The target is the Lin1622 protein from Bacilli.

Target sequence: MEYIAHEVAEKLGITVPTLHYYEKAGLLPSIKRNSVGNRIYTEENIEWLYMIVLMREVGVPIREIRSYIQLLLKGPETIPERYQLVTQYKQSVEEKMKAMQTSLKWLGAKVNFYQEMMDTGENKPCRTFLEESELFRLKQAEEQK

Starting binder: FSPAFLRAKRKFIRAFNDFIDAGNDDEDEVEEIFDDFYDDVDDTLEVEGDNDAMEEVVLQMLERYYYRYLRRAASQ

Every structure here is predicted, and each verdict on binding is computed from those models rather than measured.

## Candidate 1: Y38, D39 and D52

With Y38→R/D39→K/D52→E in the starting binder, our first template, the modelled interface deteriorates sharply. In the template, Y38 on helix 2 lies against target P17, H20, Y21 and K24 and hydrogen-bonds to the P17 backbone. Binder D39 pairs with target K24, and binder D52 with target R63. The candidate cannot be placed reliably. Putting positive charges beside the target's lysine is a plausible cause, though the substitutions cannot be separated.

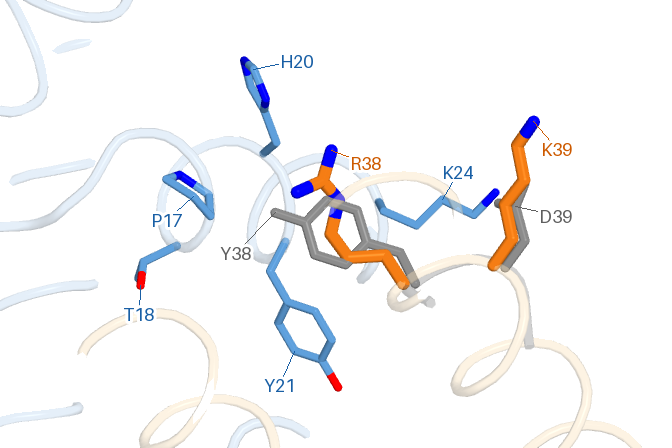
Binder Y38→R/D39→K near target P17, H20, Y21 and K24, with old side chains gray, new ones orange and target residues blue. Only one of the repeated predictions is pictured each time, with dashes for its possible hydrogen bonds; the description keeps to bonds found in a majority of the models.

## Candidate 2: L59

The modelled interface deteriorates severely with L59→T alone. The leucine projects from helix 3 onto target Y21 and I62, and with threonine there, no dependable docking emerges. I suspect this patch needs more hydrophobic bulk and reach than a short, polar side chain offers.

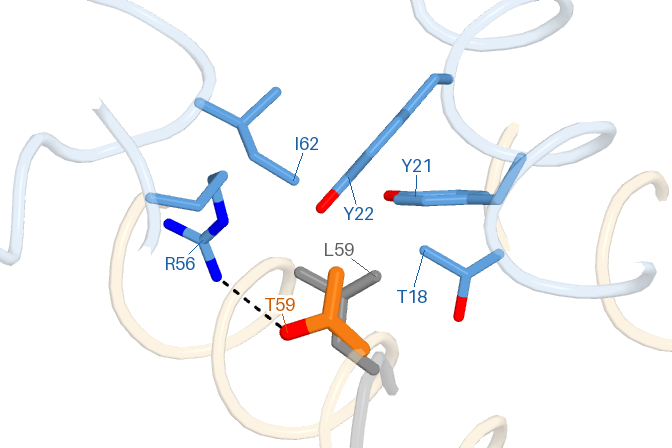
Binder L59→T among target T18, Y21, Y22, R56 and I62.

## Candidate 3: E31, D50 and D52

Under E31→Y/D50→Y/D52→E, the modelled interface deteriorates. Binder Y31 rests on target V16 and H20, which the glutamate only grazed, and hydrogen-bonds to target H6. Binder Y50 stays against target R63. However, binder E52 lacks the aspartate's salt bridge to that arginine, and binder L62 leaves target P17. Those losses may outweigh the added contacts.

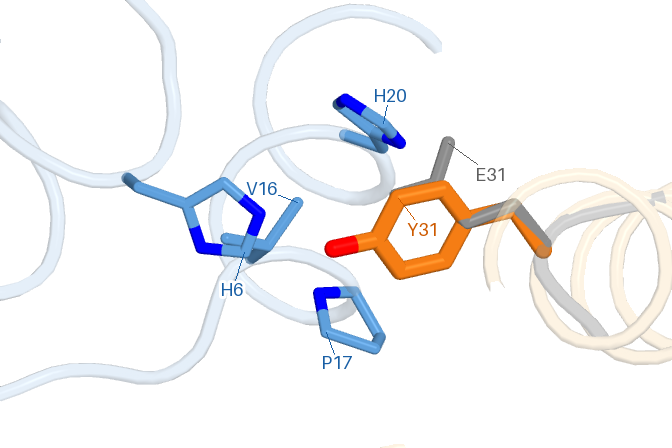
Binder E31→Y beside target H6, V16, P17 and H20.

## Candidate 4: D52, E56 and V58

D52→H/E56→H/V58→A makes the modelled interface deteriorate greatly. On the template's helix 3, D52 and E56 form salt bridges with target R63 and R56 respectively, while V58 touches target Y21. The candidate's placement is too uncertain to read, but histidine, being mostly neutral, would be a poor stand-in for a carboxylate facing arginine.

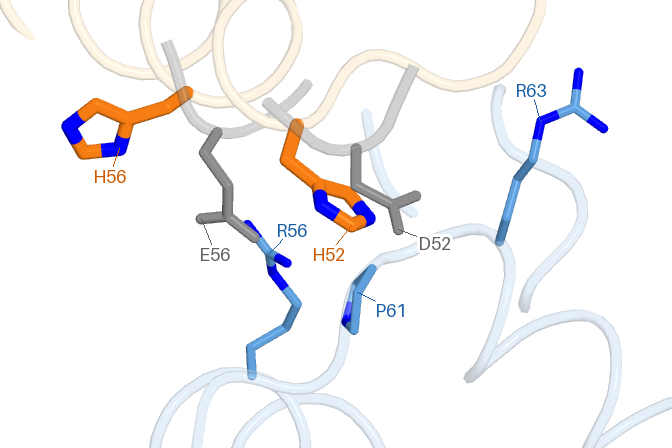
Binder D52→H/E56→H with target R56, P61 and R63.

## Candidate 5: E55

After E55→F, the modelled interface deteriorates steeply. The glutamate hydrogen-bonds to target Y21 and leans on target I62, whereas the phenylalanine variant has no convincing bound arrangement. Its ring cannot replace that hydrogen bond and may also crowd the site, so a greasy neighbour does not necessarily call for a greasy partner.

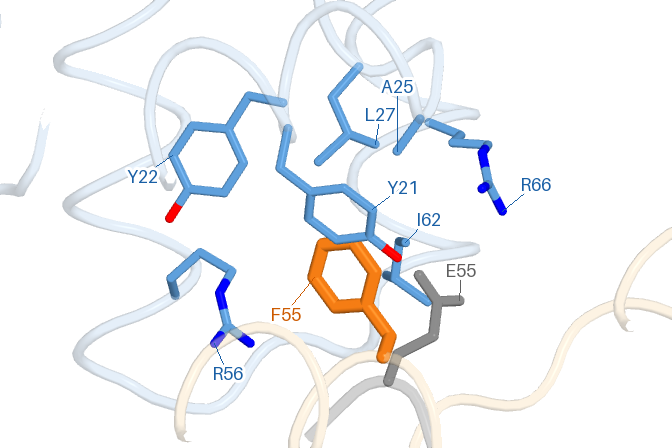
Binder E55→F near target Y21, Y22, I62 and R66.

## Candidate 6: E27, D52 and L59

Here the substitutions are E27→F/D52→L/L59→G, and the modelled interface deteriorates drastically. They remove the side chains that hydrogen-bond to target H6, pair with target R63 and cover target Y21 and I62, leaving no trustworthy complex. Given candidate 2, glycine at 59 could be enough, and it also tends to loosen a helix.

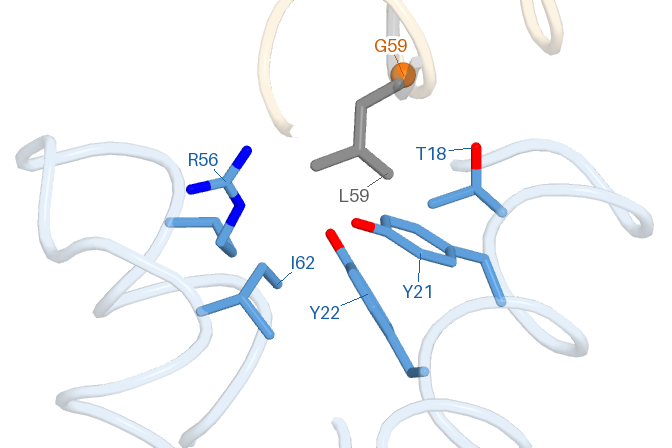
Binder L59→G opposite target T18, Y21, Y22, R56 and I62.

## Candidate 7: L62

The modelled interface deteriorates with L62→R. Leucine sits on target P17 and Y21, while arginine meets H20 and Y21. Elsewhere the binder gains contacts, including a salt bridge from its D50 to target R63, but its F34 leaves target P17, and the hydrogen bonds from its E27 and E55 to target H6 and Y21 disappear. The long, charged side chain seems to nudge the binder into a poorer fit.

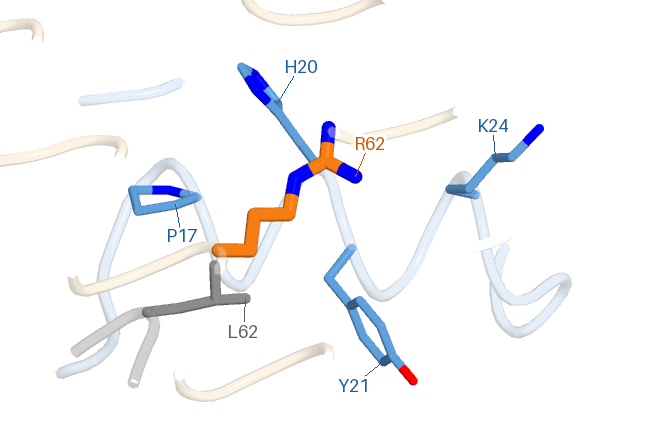
Binder L62→R alongside target P17, H20, Y21 and K24.

## Candidate 8: E27

E27→T leaves the modelled interface essentially unchanged. The glutamate hydrogen-bonds to target H6, and the shorter threonine finds no consistent partner. That bond apparently contributes little, as is common for polar contacts exposed to water. The starting binder remains the template.

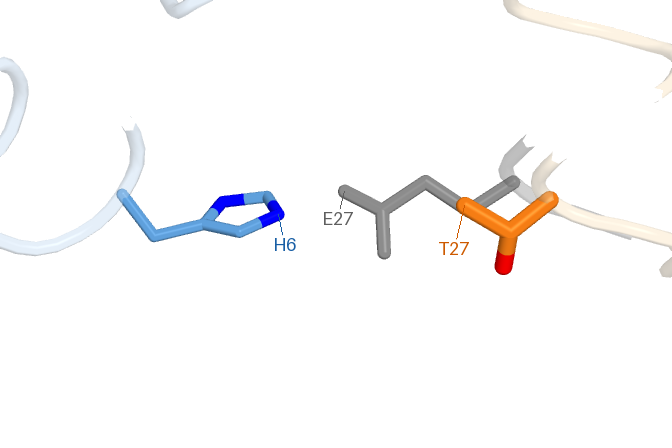
Binder E27→T and target H6.

## Candidate 9: Y38, L59 and E63

With Y38→K/L59→I/E63→T, the modelled interface deteriorates heavily. No reliable geometry results, so I can reason only from the template. Binder E63 merely brushes target T15, which makes the other substitutions likelier causes. Lysine at 38 would face target K24, and isoleucine, branching close to the backbone, may fit target Y21 and I62 less well than leucine.

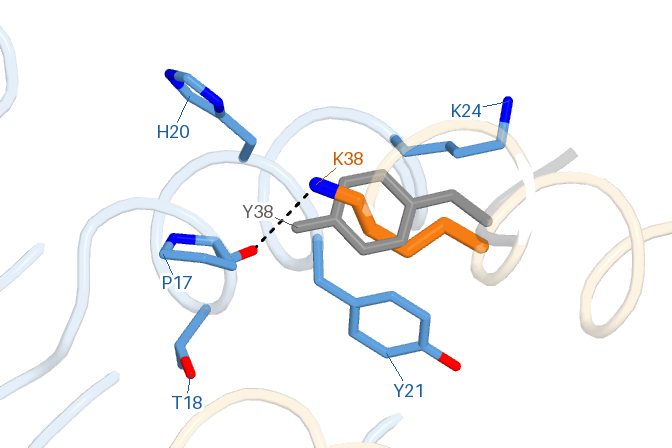
Binder Y38→K near target P17, H20, Y21 and K24.

## Candidate 10: F34, V58 and E63

The modelled interface deteriorates by a wide margin under F34→V/V58→E/E63→K. In the template, F34 covers target P17 and V58 meets target Y21; where the candidate sits is uncertain. Valine may fall short of the proline, and glutamate would bring charge into a nonpolar contact, though the charge reversal at 63 could also matter.

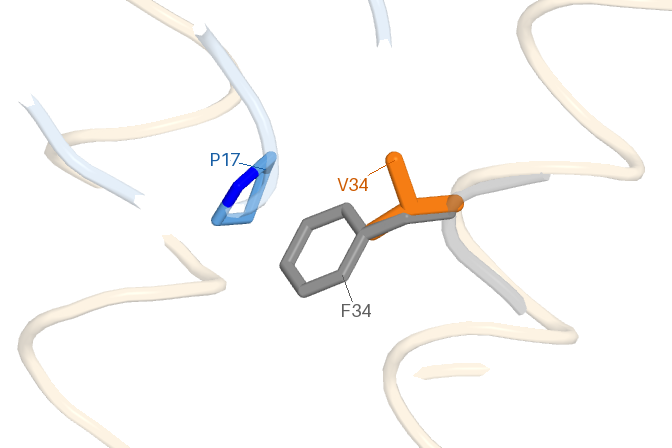
Binder F34→V beside target P17, with the variant laid onto the template's pose.

## Candidate 11: D42

With D42→L, the modelled interface improves. The aspartate on helix 2 has no lasting contact with the target, but leucine settles against target Y21, K24 and A25. It probably extends the hydrophobic cover around the tyrosine, helped by the alanine methyl and the lysine's aliphatic stem. This candidate becomes the template.

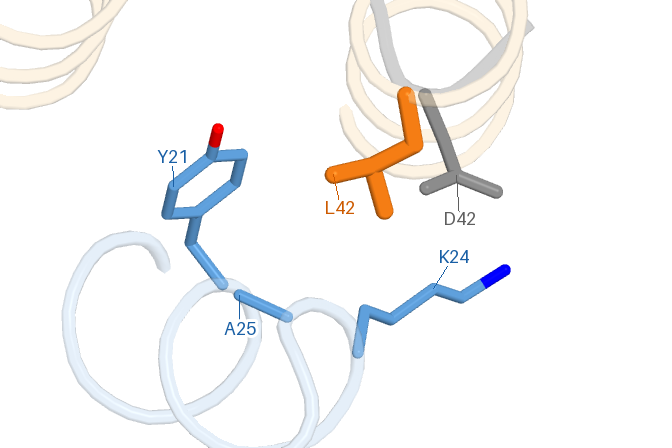
Binder D42→L with target Y21, K24 and A25.

## Candidate 12: D35, L45 and V58

The modelled interface holds about level after D35→E/L45→A/V58→L. Binder E35 turns a glancing contact with target K24 into a salt bridge, A45 gives up a faint touch on target Y21, and L58 meets that tyrosine as valine did. Meanwhile binder Y38 loses its packing and hydrogen bond with target P17. Gains and losses may cancel, and none of these substitutions is kept.

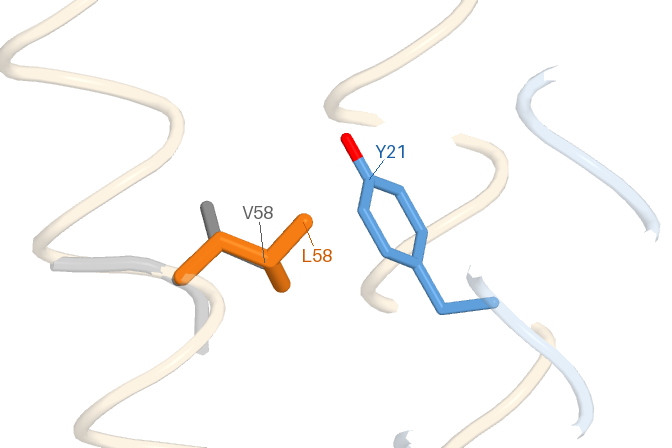
Binder V58→L next to target Y21.

## Candidate 13: E27, D50 and E63

E27→D/D50→L/E63→R causes the modelled interface to deteriorate sharply. The template's E27 bonds to target H6, its loop residue D50 lies against target R63, and its E63 skims target T15. The candidate cannot be docked with confidence. Since position 27 tolerated threonine, I suspect the loss of the acids at 50 and 63, opposite a site rich in basic residues.

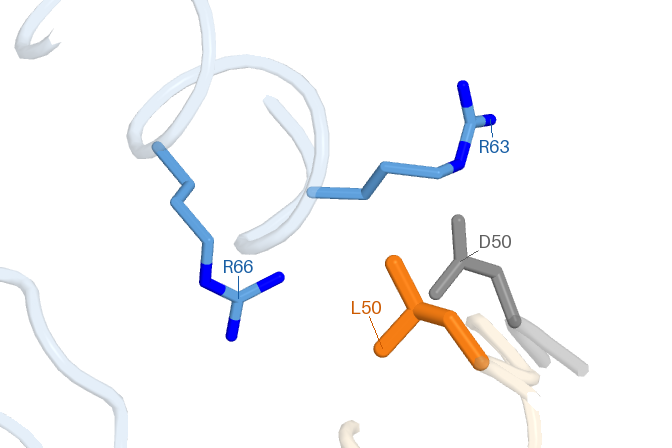
Binder D50→L near target R63 and R66.

## Candidate 14: E56

On making E56→D, we see the modelled interface deteriorate. Both acids form a salt bridge with target R56, so the contacts alone do not explain the result. Aspartate is one methylene shorter and may reach the arginine with less favorable geometry.

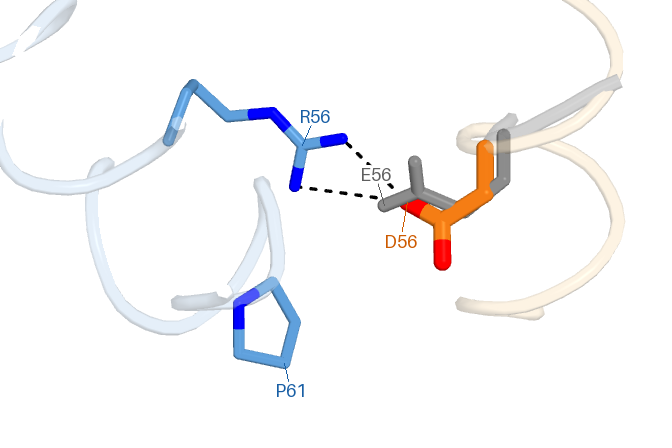
Binder E56→D with target R56 and P61.

## Candidate 15: L6, E32 and R72

The modelled interface improves under L6→R/E32→A/R72→F. These positions, one on each binder helix, make no persistent contact with the target before or after, so the contacts offer no explanation. An indirect effect on the helical bundle is possible. All three substitutions join L42 in the template.

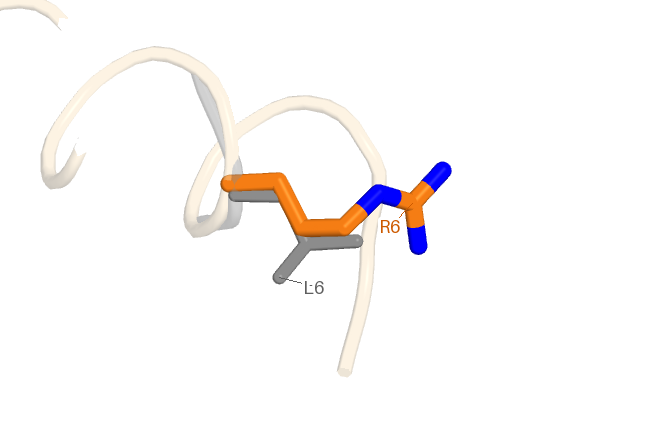
Binder L6→R, with no target residue close enough to be drawn.

## Candidate 16: E31, F34 and D50

After E31→N/F34→Y/D50→L, the modelled interface deteriorates severely. In the current template, E31 rests on target H20 and pairs with target R39; asparagine loses that salt bridge and scarcely reaches the histidine. Binder Y34 and L50 still meet target P17 and R63 respectively, and binder E55 gains a salt bridge to target R66. Removing the acids may be the main cost, although the added hydroxyl at 34 could contribute.

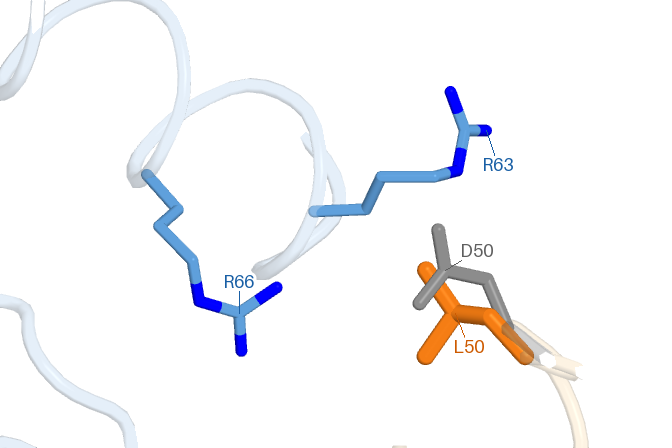
Binder D50→L beside target R63 and R66.

## Candidate 17: Y38, L45 and L59

With Y38→E/L45→I/L59→F, the modelled interface improves. Binder F59 keeps the leucine's contacts with target Y21 and I62 and extends to T18, Y22 and R56. Binder E38 gives up target P17 and H20, stays on Y21 and forms a salt bridge with K24, while binder position 45 still only grazes target Y21. Nearby, binder D35 gains a salt bridge and a backbone hydrogen bond with target K24, and binder V41 meets target Y21 as binder V58 leaves it.

Fuller packing at 59 and complementary charge at 38 would both fit the earlier candidates, but neither is tested alone. All three substitutions are carried forward.

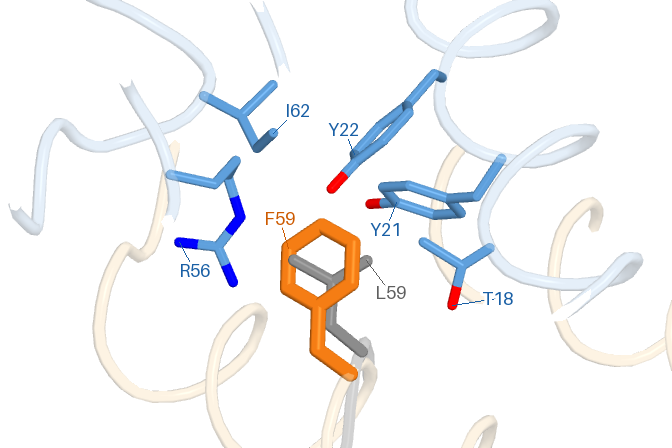
Binder L59→F among target T18, Y21, Y22, R56 and I62.

## The resulting design

Candidate 17 is the best of the series, with a confidently predicted interface that is greatly improved over the start. It carries L6→R/E32→A/Y38→E/D42→L/L45→I/L59→F/R72→F.

Final binder: FSPAFRRAKRKFIRAFNDFIDAGNDDEDEVEAIFDDFEDDVLDTIEVEGDNDAMEEVVFQMLERYYYRYLRFAASQ

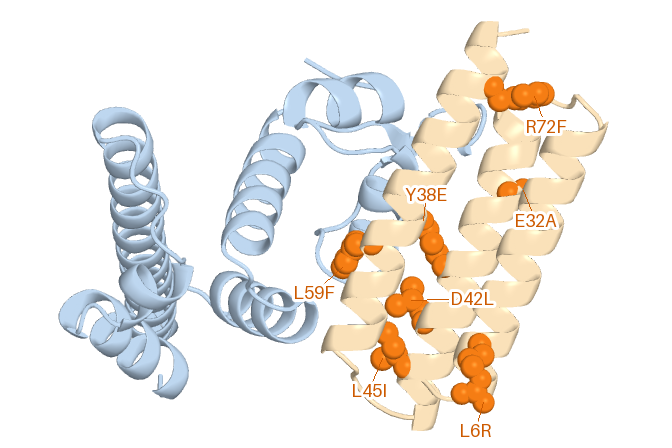
The whole final complex, with the target pale blue, the binder pale orange and side chains that differ from the start as orange spheres.

## What this target wants

The predictions favor a hydrophobic centre around target Y21, supplied by binder helices 2 and 3. Leucine at binder 42 has the cleanest support, since it helps on its own. Position 59 appears to need a large nonpolar side chain, leucine or the phenylalanine of the best design. Binder F34, L62 and Y66 continue this surface over target P17.

Around that centre, the models favor acids facing the target's basic residues: binder D35, E38 and D39 at target K24, binder D50 and D52 at target R63, and binder E56 at target R56. Length seems to matter too, as glutamate outperforms aspartate at 56, while at 52 only aspartate shows the salt bridge. Binder E55 is worth keeping, probably for its hydrogen bond to target Y21, whereas the bond from binder E27 to target H6 looks dispensable.

The single substitutions argue against a small polar residue at binder 59, phenylalanine at 55 and arginine at 62. More tentatively, because the evidence comes from combined substitutions, the predictions favor keeping positive charge away from target K24 and retaining the binder's acids at 31, 50, 52 and 63.